# Shaping an antibody against YhbS

The target, a predicted N-acetyltransferase from Halolactibacillus called YhbS (possibly one domain of it): MLTDCFRVTTHTLTPDIYIELRNKVAFKPYAYEDVVIALRHTLFSIVIFDGDKPVAIGRVVGDGRIVFFIKDVVIDPDYQRQSLGKMIMNEIDGYIDMVGCDGAYIALMATPGTEGFYEHLGFIQRPNDGLGAGMVKFLHK

The starting antibody Fv: VH: QVQLVQSGAEVKKPGSSVKVSCKASGYNSLRFFMNWVRQAPGQGLEWMGEIYPEFGITYYNEKFKAKATITADKSTSTAYMELSSLRSEDTAVYYCARGSEGSLYLMGYWGQGTTVTVSS VL: DIQMTQSPSSLSASVGDRVTITCRASQDVLIKLNWYQQKPGKAPKLLIYYANKLESGVPSRFSGSGSGTDFTFTISSLQPEDIATYFCQQSSHNGWTFGGGTKVEIK

Folding the sequences together gives this model.
């Protein structure tokens, strides 16, 4: 059982862990202060530990009822292919099932190559015949 | 061990101000929100606001935003709450509280409380 | 402001009894509802956070349930040391608020 080695925790995502895991996958760094603010306004977070080592994270932002956006699903590269992504998504599904309304809008931006994983979890890939593309804009100051 | 030690009781006249302190012990004490909660005599608890001491990030209960000023001195791991223009209804016990490992953004550790009495 | 209404305001029960306290929020607070115990002259103590999670070191006779607007706190078998006032508190919206409290006494 892979879960015998991993400890799944919720509401435990700290700025240190957030920064550490994102650095391991070379995601854009954010200032520590901005991470403090962002996590203060996060609806739900997950950290998976191997012993005391954080090895996977995820978080949910939104209004807590109608709209949910899944962000920062990050797996330590050394821990790939051990179902950690599925463990994170199971916790997120449980949270949203508890608080979301019927027909709640659940969205994410899949990294390249992960689209099939999310489709098997029930996400609709866009664009398609009935739905336009997802759109992203980056603020520059 | 996380410990929160507050300053001693204060007796104040109406119109004056008071500054309550809360000293945190332990490493990384600056990397948790420190909360302030009041309890008027015979009444329930009211959350007043919080500060993230390392960066001075504050969030206030709007009810108390004009009454209270929350600050921190990161060199001494001490949070402060100053109450201005004191009135008799400001008589209360004032608590500081911060998160624990399992309840990071909540109030798992509490100070002993500081009694502020406002009387003429 | 989100009003938190606790019921009952006080109760008396015998040692060993199951005690149930309810908390209703005036608006949806999701799962961000916490329970505190306060003994006379002491600071509050966090027992339950995020509706149903037990704080470290808290006896398993304490539990919580609910989501949205309706929450329940239960002591499965009341002990003499459980004499206290119990408060719910929402942490979902800025301007976090507490319930009015429930005083628990032993008959």
């Amino acid at each position: 059982m892979l879960t015998d080695c991993f400890r799944v925790t919720t509401h435990t995502l700290t700025p240190d862990i957030y920064i550490e895991l994102r650095n391991k996958v070379a995601f854009k760094p954010y200032a520590y202060e901005d991470v403090v603010i962002a996590l203060r306004h996060t609806l739900f977070s997950i950290v998976i530990f191997d012993g005391d080592k954080p090895v996977a994270i995820g978080r949910v932002v939104g209004d807590g009822r109608i709209v949910f956006f899944i962000k920062d699903v990050v797996i330590d590269p050394d821990y790939q292919r051990q179902s950690l992504g599925k463990m994170i998504m199971n916790e997120i599904d449980g949270y949203i099932d508890m608080v979301g309304c019927d027909g709640a809008y659940i969205a994410l931006m899949a990294t390249p190559g992960t689209e099939g994983f999310y489709e098997h979890l029930g996400f609709i890939q866009r664009p398609n015949d009935g739905l336009g593309a997802g759109m992203v804009k980056f603020l520059h100051k | 061990q996380v410990q929160l030690v507050q300053s001693g009781a204060e007796v104040k006249k109406p119109g004056s101000s008071v500054k309550v302190s809360c000293k945190a012990s332990g490493y990384n004490s600056l990397r948790f929100f420190m909360n302030w909660v009041r309890q008027a005599p015979g009444q329930g608890l009211e959350w007043m606001g919080e500060i993230y001491p390392e960066f001075g990030i504050t969030y206030y209960n709007e009810k108390f935003k004009a009454k209270a000023t929350i600050t921190a001195d990161k060199s001494t791991s001490t949070a402060y709450m100053e109450l201005s223009s004191l009135r008799s209804e400001d008589t209360a016990v004032y608590y500081c509280a911060r998160g624990s490992e399992g309840s990071l953004y909540l109030m798992g550790y509490w100070g002993q409380g500081t009694t502020v009495t406002v009387s003429s | 402001d989100i009003q938190m209404t606790q019921s009952p305001s006080s109760l008396s029960a015998s040692v060993g009894d199951r005690v149930t306290i309810t908390c209703r929020a005036s608006q949806d607070v999701l799962i961000k509802l916490n329970w505190y115990q306060q003994k006379p002259g002491k600071a509050p103590k966090l027992l339950i956070y995020y509706a149903n999670k037990l704080e470290s070191g808290v006896p398993s006779r304490f539990s919580g349930s609910g989501s949205g607007t309706d929450f329940t706190f239960t002591i499965s078998s009341l002990q003499p040391e459980d004499i206290a006032t119990y408060f719910c508190q929402q942490s979902s919206h800025n301007g976090w608020t507490f319930g009015g409290g429930t005083k628990v006494e032993i008959k």

H: and L: mark the antibody's heavy and light chains, unprefixed residues belong to the target, and numbering is sequential along each chain. The site includes a helix running through Tyr32, Val36 and Arg40, the stretch from Thr10 to Asp16, and a patch around Leu43, Gly64 and Val99. All structures and binding outcomes here come from computation, and none has been measured.

## Thr10, Arg40 and Asp16

Round 1. L:Lys53 hydrogen-bonds to Thr10, and L:Trp96 grazes Arg40. What follows from L:p.Lys53Asn with L:p.Trp96Tyr?

Prediction: The variant performs about the same in silico, so the starting design remains the current lead. L:Tyr96 hydrogen-bonds to Arg40, but the Thr10 bond disappears, as does that between H:Arg31 and Tyr32. Gain and loss may cancel.

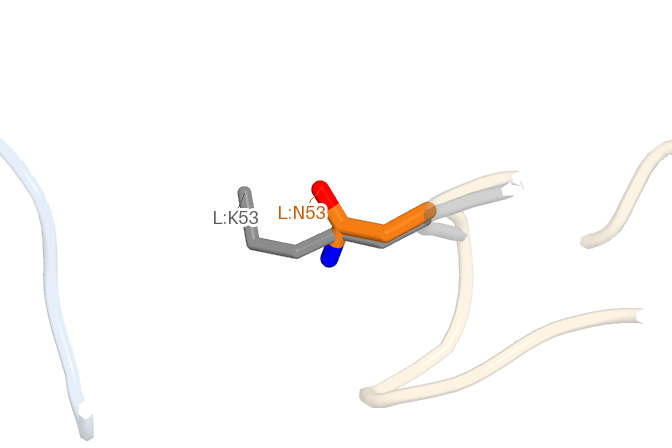
L:p.Lys53Asn, with the old binder laid onto the new pose, shows the old side chain gray and the new orange, with no target residue (blue elsewhere) near enough to draw. The close-ups each come from a single predicted structure, whose polar contacts are dashed; a bond that most other predictions lack is treated as absent in the text.

Round 2. H:Arg31 forms a salt bridge with Asp16 and contacts Tyr32, H:Glu50 pairs with Arg40, and L:Leu30 rests against Gly64 and Val99. What about H:p.Arg31Ala, H:p.Glu50Trp and L:p.Leu30Ile?

Prediction: This is expected to be a weaker binder. No reliable model of the complex emerges, though losing the charged partners of Asp16 and Arg40 is a plausible cause.

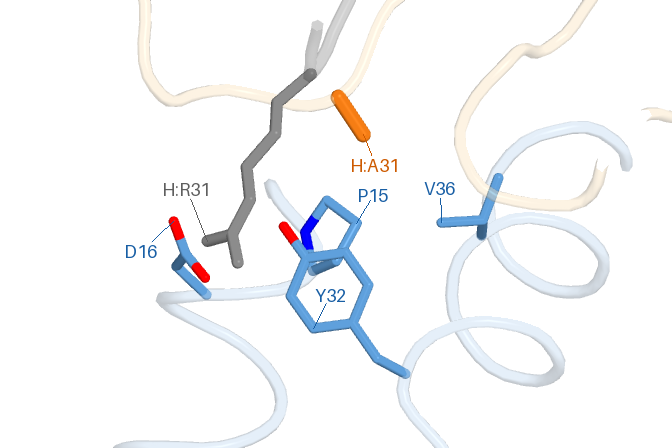
H:p.Arg31Ala is laid onto the earlier pose beside Pro15, Asp16, Tyr32 and Val36.

Round 3. H:Gly56 has no lasting contact, L:Ile31 leans on Tyr95 and Met98, and L:Asn94 brushes Arg40. How do H:p.Gly56Asp, L:p.Ile31Thr and L:p.Asn94Asp fare?

Prediction: The variant outperforms the start in silico and becomes the current lead. L:Asp94 forms a salt bridge with Arg40, L:Thr31 touches its neighbours lightly, and H:Asp56 stays unengaged. H:Tyr105 trades a backbone bond to Leu13 for contact with Leu39 and Arg40. The added charge pairing probably helps, though it is not tested alone.

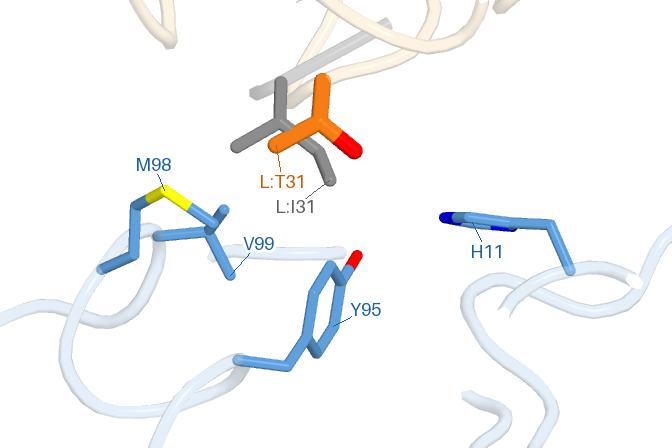
L:p.Ile31Thr appears among His11, Tyr95, Met98 and Val99.

Round 4. H:Arg31 still meets Asp16 and Tyr32, L:Gly95 has no steady partner, and L:Trp96 skims Arg40. What do H:p.Arg31Lys, L:p.Gly95Glu and L:p.Trp96Tyr do?

Prediction: A stronger binder is expected, and all these swaps carry forward. H:Lys31 keeps the Asp16 bridge, while L:Glu95 finds no partner. L:Tyr96 lies against Arg40 and hydrogen-bonds to it, and L:Asp94 adds bonds to Arg40 and His41. Since tyrosine brings no net gain in round 1, its value may depend on the accompanying residues.

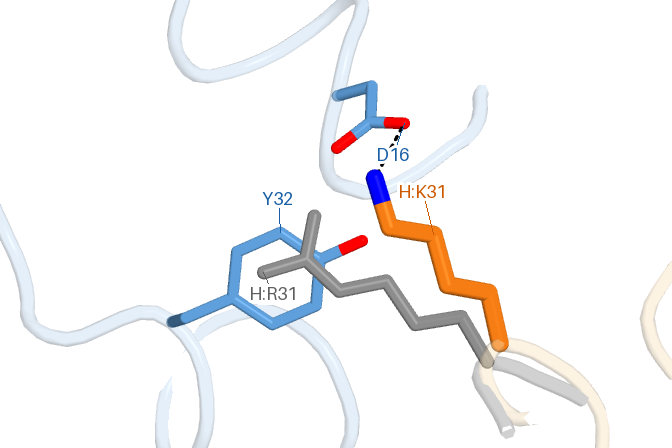
H:p.Arg31Lys is shown with Asp16 and Tyr32.

## CDR-H3 and CDR-L1

Round 5. H:Tyr105 bonds to the Val36 backbone and lies against Leu39 and Arg40. L:Asp28 grazes Arg65, and L:Leu30 meets Leu43 and Gly64. Where do H:p.Tyr105Leu, L:p.Asp28Asn and L:p.Leu30Lys take the design?

Prediction: It underperforms the current lead in silico. L:Asn28 bonds to the Gly64 backbone and L:Lys30 keeps leucine's neighbours, but H:Leu105 retains only Arg40. Losing tyrosine's reach and hydroxyl may be the main cost.

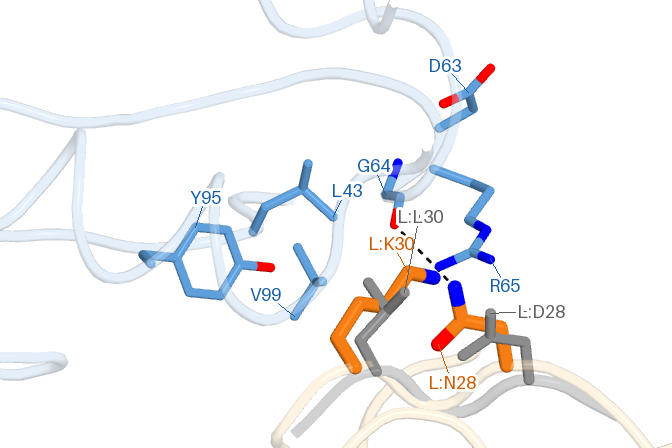
L:p.Leu30Lys and L:p.Asp28Asn appear near Leu43, Gly64, Arg65 and Val99.

Round 6. H:Gly102 brushes His11 and Thr12, while H:Tyr105 and L:Leu30 hold the contacts just described. What of H:p.Gly102Pro, H:p.Tyr105Lys and L:p.Leu30Arg?

Prediction: This is expected to be a far weaker binder, and its placement is uncertain. Proline could distort the loop, and lysine would put positive charge beside Arg40.

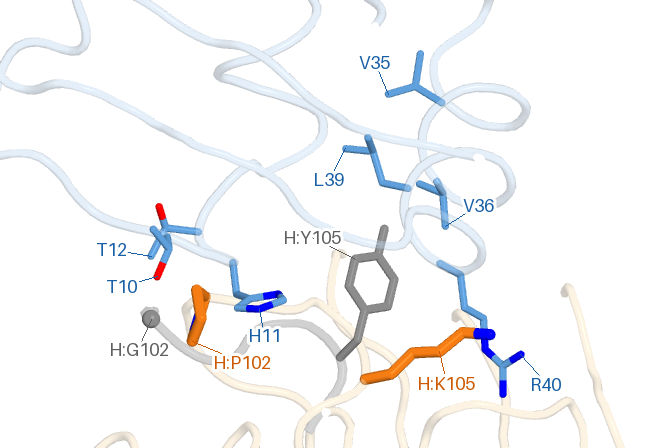
H:p.Tyr105Lys and H:p.Gly102Pro are laid onto the earlier pose near His11, Thr12, Val36 and Arg40.

## Around His11 and Gly64

Round 7. H:Tyr59 rests on Arg40 and His41, and L:Tyr50 on His11. How does the design respond to H:p.Tyr59Phe and L:p.Tyr50Gly?

Prediction: It underperforms by a wide margin in silico. H:Phe59 preserves its contacts, whereas L:Gly50 hardly reaches His11 and L:Lys53 loses Thr10. Removing the light-chain ring therefore seems the likelier cause.

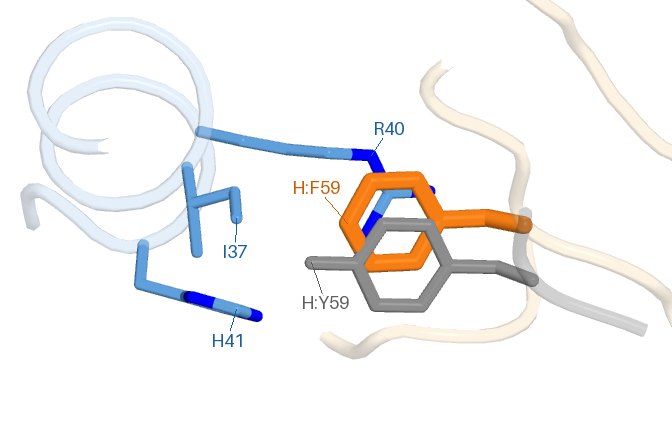
H:p.Tyr59Phe is drawn with Ile37, Arg40 and His41.

Round 8. L:Leu30 sits against Leu43 and Gly64, and L:Lys53 bonds to Thr10. What happens with L:p.Leu30Val and L:p.Lys53Asn?

Prediction: The variant outperforms the current lead in silico and replaces it. L:Val30 meets Gly64 and Val99, L:Thr31 settles against Tyr95, and L:Asn53 only skims Thr10 and His11. The smaller valine may seat its loop better, and the Thr10 bond appears dispensable.

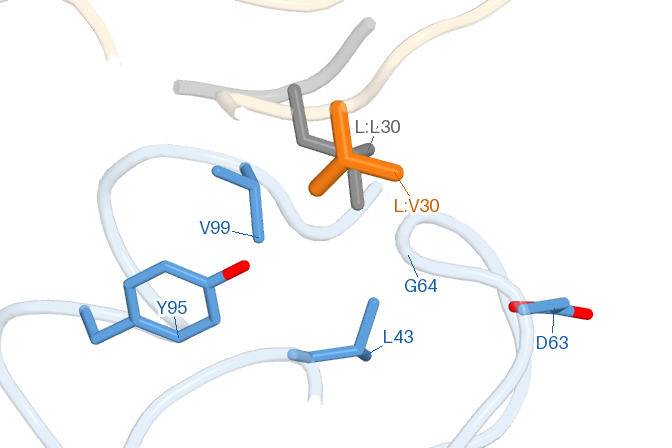
L:p.Leu30Val is shown among Leu43, Gly64, Tyr95 and Val99.

## Asp16 and the Val36 helix

Round 9. H:Lys31 pairs with Asp16, and H:Tyr59 lies along Arg40. What comes of H:p.Lys31Glu with H:p.Tyr59Pro?

Prediction: A much weaker binder is expected, with no dependable structure to inspect. Glutamate probably repels Asp16, while proline removes an aromatic contact and may disturb the backbone.

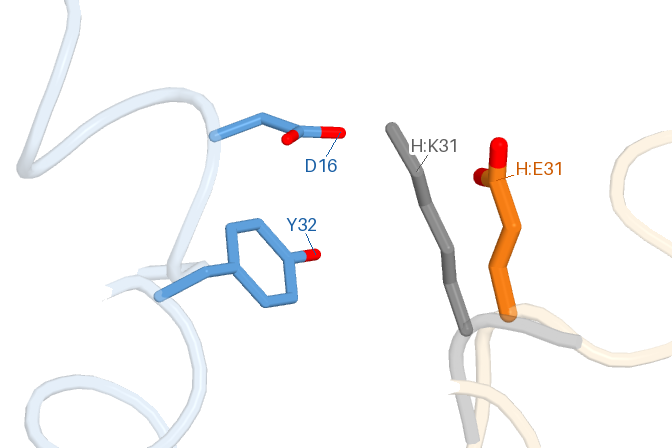
H:p.Lys31Glu appears beside Asp16 and Tyr32.

Round 10. H:Lys31 holds Asp16, H:Tyr52 meets Tyr32 and Val36, and L:Tyr50 covers His11. How about H:p.Lys31Arg, H:p.Tyr52Gln and L:p.Tyr50Lys?

Prediction: In silico the variant underperforms heavily, and it cannot be placed reliably. Arginine pairs with Asp16 in earlier designs, so suspicion falls on exchanging the rings for flexible polar chains.

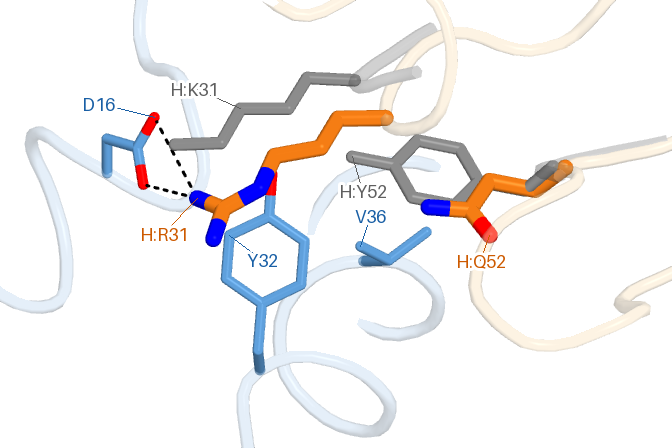
H:p.Lys31Arg and H:p.Tyr52Gln are drawn with Asp16, Tyr32 and Val36.

Round 11. H:Phe33 presses against Val36 and Arg40, H:Glu101 has no steady partner, and L:Asp28 grazes Arg65. What do H:p.Phe33Tyr, H:p.Glu101Asp and L:p.Asp28Met bring?

Prediction: The result is expected to be a weaker binder. H:Tyr33 keeps the same neighbours, H:Asp101 stays free, and L:Met28 rests on Arg65. These contacts do not explain the decline.

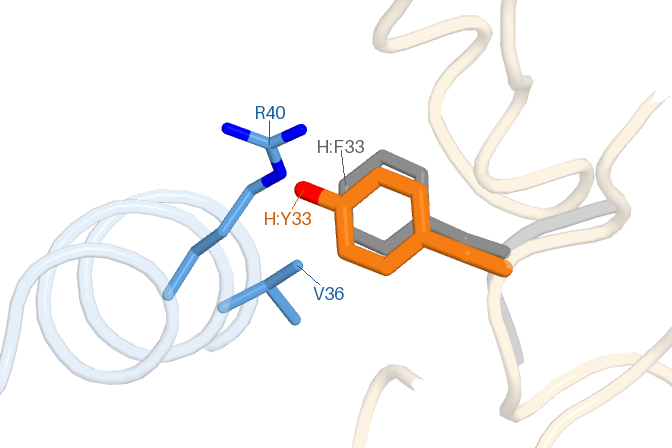
H:p.Phe33Tyr is shown with Val36 and Arg40.

## The helix face and the Val99 patch

Round 12. H:Tyr52 contacts Tyr32 and Val36, L:Val30 meets Gly64 and Val99, and L:Tyr96 bonds to Arg40. What is the effect of H:p.Tyr52Phe, L:p.Val30Ile and L:p.Tyr96Trp?

Prediction: Together they underperform in silico. Each new residue keeps its neighbours, but L:Trp96 lacks the Arg40 hydrogen bond and L:Thr31 loses its seat on Tyr95. Either loss could matter.

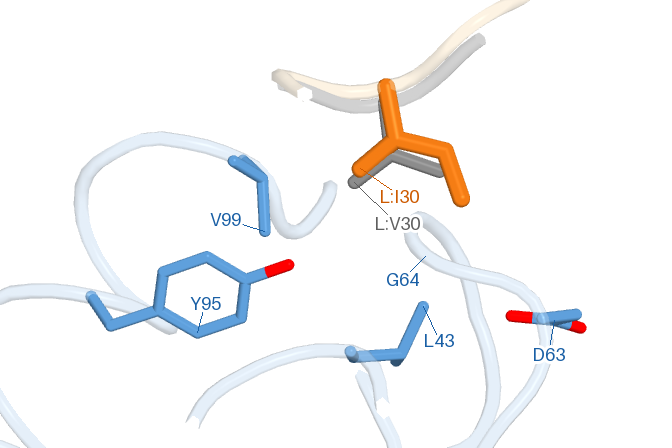
L:p.Val30Ile appears among Leu43, Gly64, Tyr95 and Val99.

Round 13. L:Thr31 rests on Tyr95, while L:Tyr96 both flanks Arg40 and bonds to it. What follows from L:p.Thr31Asn and L:p.Tyr96Ile?

Prediction: This is expected to be a far weaker binder. L:Asn31 shifts to Met98 and Val99, and L:Ile96 scarcely reaches Arg40. Losing both ring and hydroxyl may explain a steeper fall than in round 12.

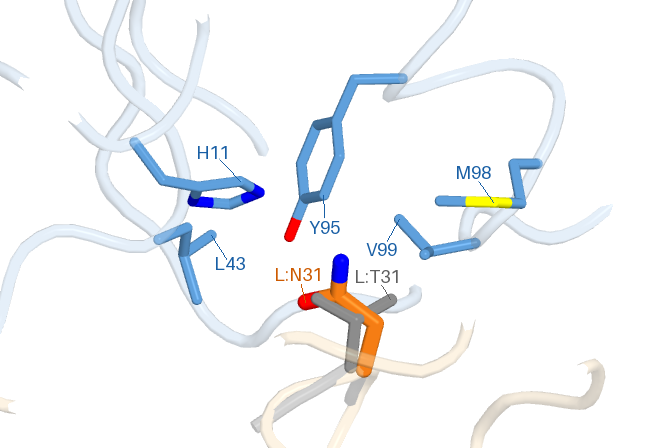
L:p.Thr31Asn is drawn with His11, Tyr95, Met98 and Val99.

Round 14. H:Tyr52 lies against Tyr32 and Val36, and L:Asp28 brushes Arg65. How do H:p.Tyr52Thr and L:p.Asp28Asn fare?

Prediction: The pair underperforms sharply in silico and yields no trustworthy complex. Threonine is probably too short to replace the ring, although the lost charge near Arg65 may contribute.

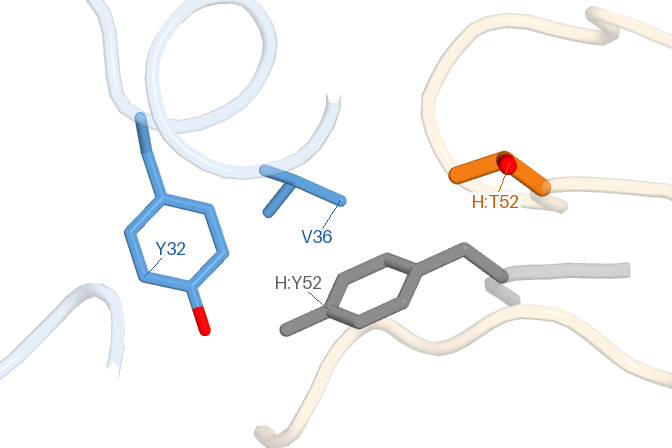
H:p.Tyr52Thr is shown beside Tyr32 and Val36.

## CDR-H3 beside His11 and Thr12

Round 15. In the current lead, still that of round 8, neither H:Gly102 nor H:Ser103 makes a steady contact. What happens with H:p.Gly102His and H:p.Ser103Asn?

Prediction: A stronger binder is expected, and both swaps are kept. H:His102 rests on Thr12, H:Asn103 bonds to the His11 backbone, and H:Tyr105 gains a bond to the Arg40 backbone. The larger side chains appear to bridge a gap to the target's loop.

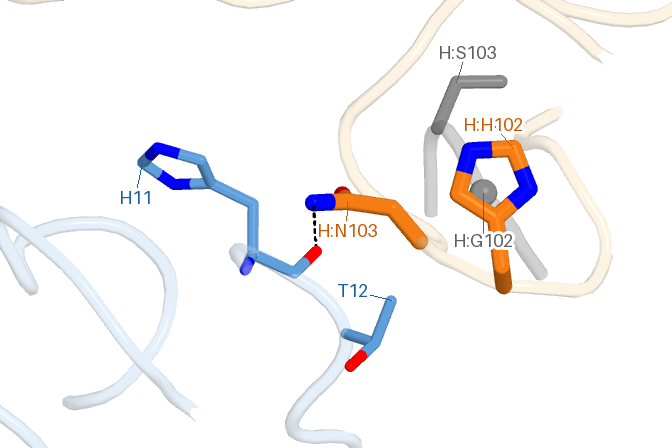
H:p.Gly102His and H:p.Ser103Asn appear with His11 and Thr12.

## What the YhbS site wants

The best design combines rounds 3, 4, 8 and 15. It far outperforms the start in silico, and its interface is modelled with confidence.

Its sequence: VH: QVQLVQSGAEVKKPGSSVKVSCKASGYNSLKFFMNWVRQAPGQGLEWMGEIYPEFDITYYNEKFKAKATITADKSTSTAYMELSSLRSEDTAVYYCARGSEHNLYLMGYWGQGTTVTVSS VL: DIQMTQSPSSLSASVGDRVTITCRASQDVVTKLNWYQQKPGKAPKLLIYYANNLESGVPSRFSGSGSGTDFTFTISSLQPEDIATYFCQQSSHDEYTFGGGTKVEIK

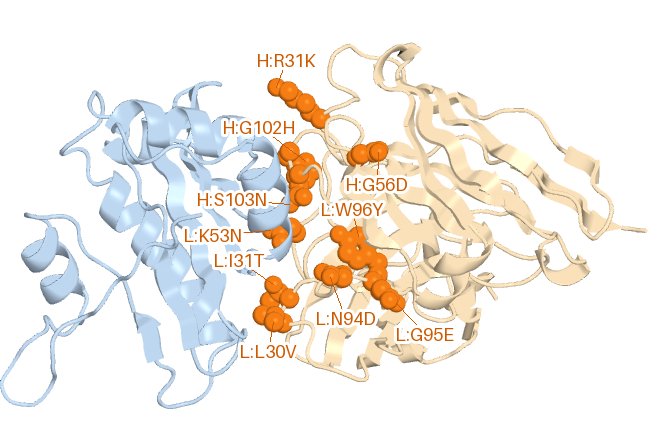
The final complex shows the target pale blue and the binder pale orange, with side chains that differ from the start as orange spheres.

The predictions favor surrounding Arg40 with acids, H:Glu50 and L:Asp94, and with rings: H:Phe33, H:Tyr59, and the hydrogen-bonding H:Tyr105 and L:Tyr96. They also favor a positive residue at H:31 facing Asp16, and tyrosines at H:52 against Val36 and L:50 against His11. A compact hydrophobic residue suits L:30, while H:His102 and H:Asn103 engage Thr12 and His11. H:Phe55, H:Ile57, H:Leu104 and L:Lys32 also make contact but are never varied.

The same predictions argue against stripping out those rings, placing like charges beside Asp16 or Arg40, and putting proline at H:59 or H:102. Because the swaps always come in groups, each preference for a single position remains an inference.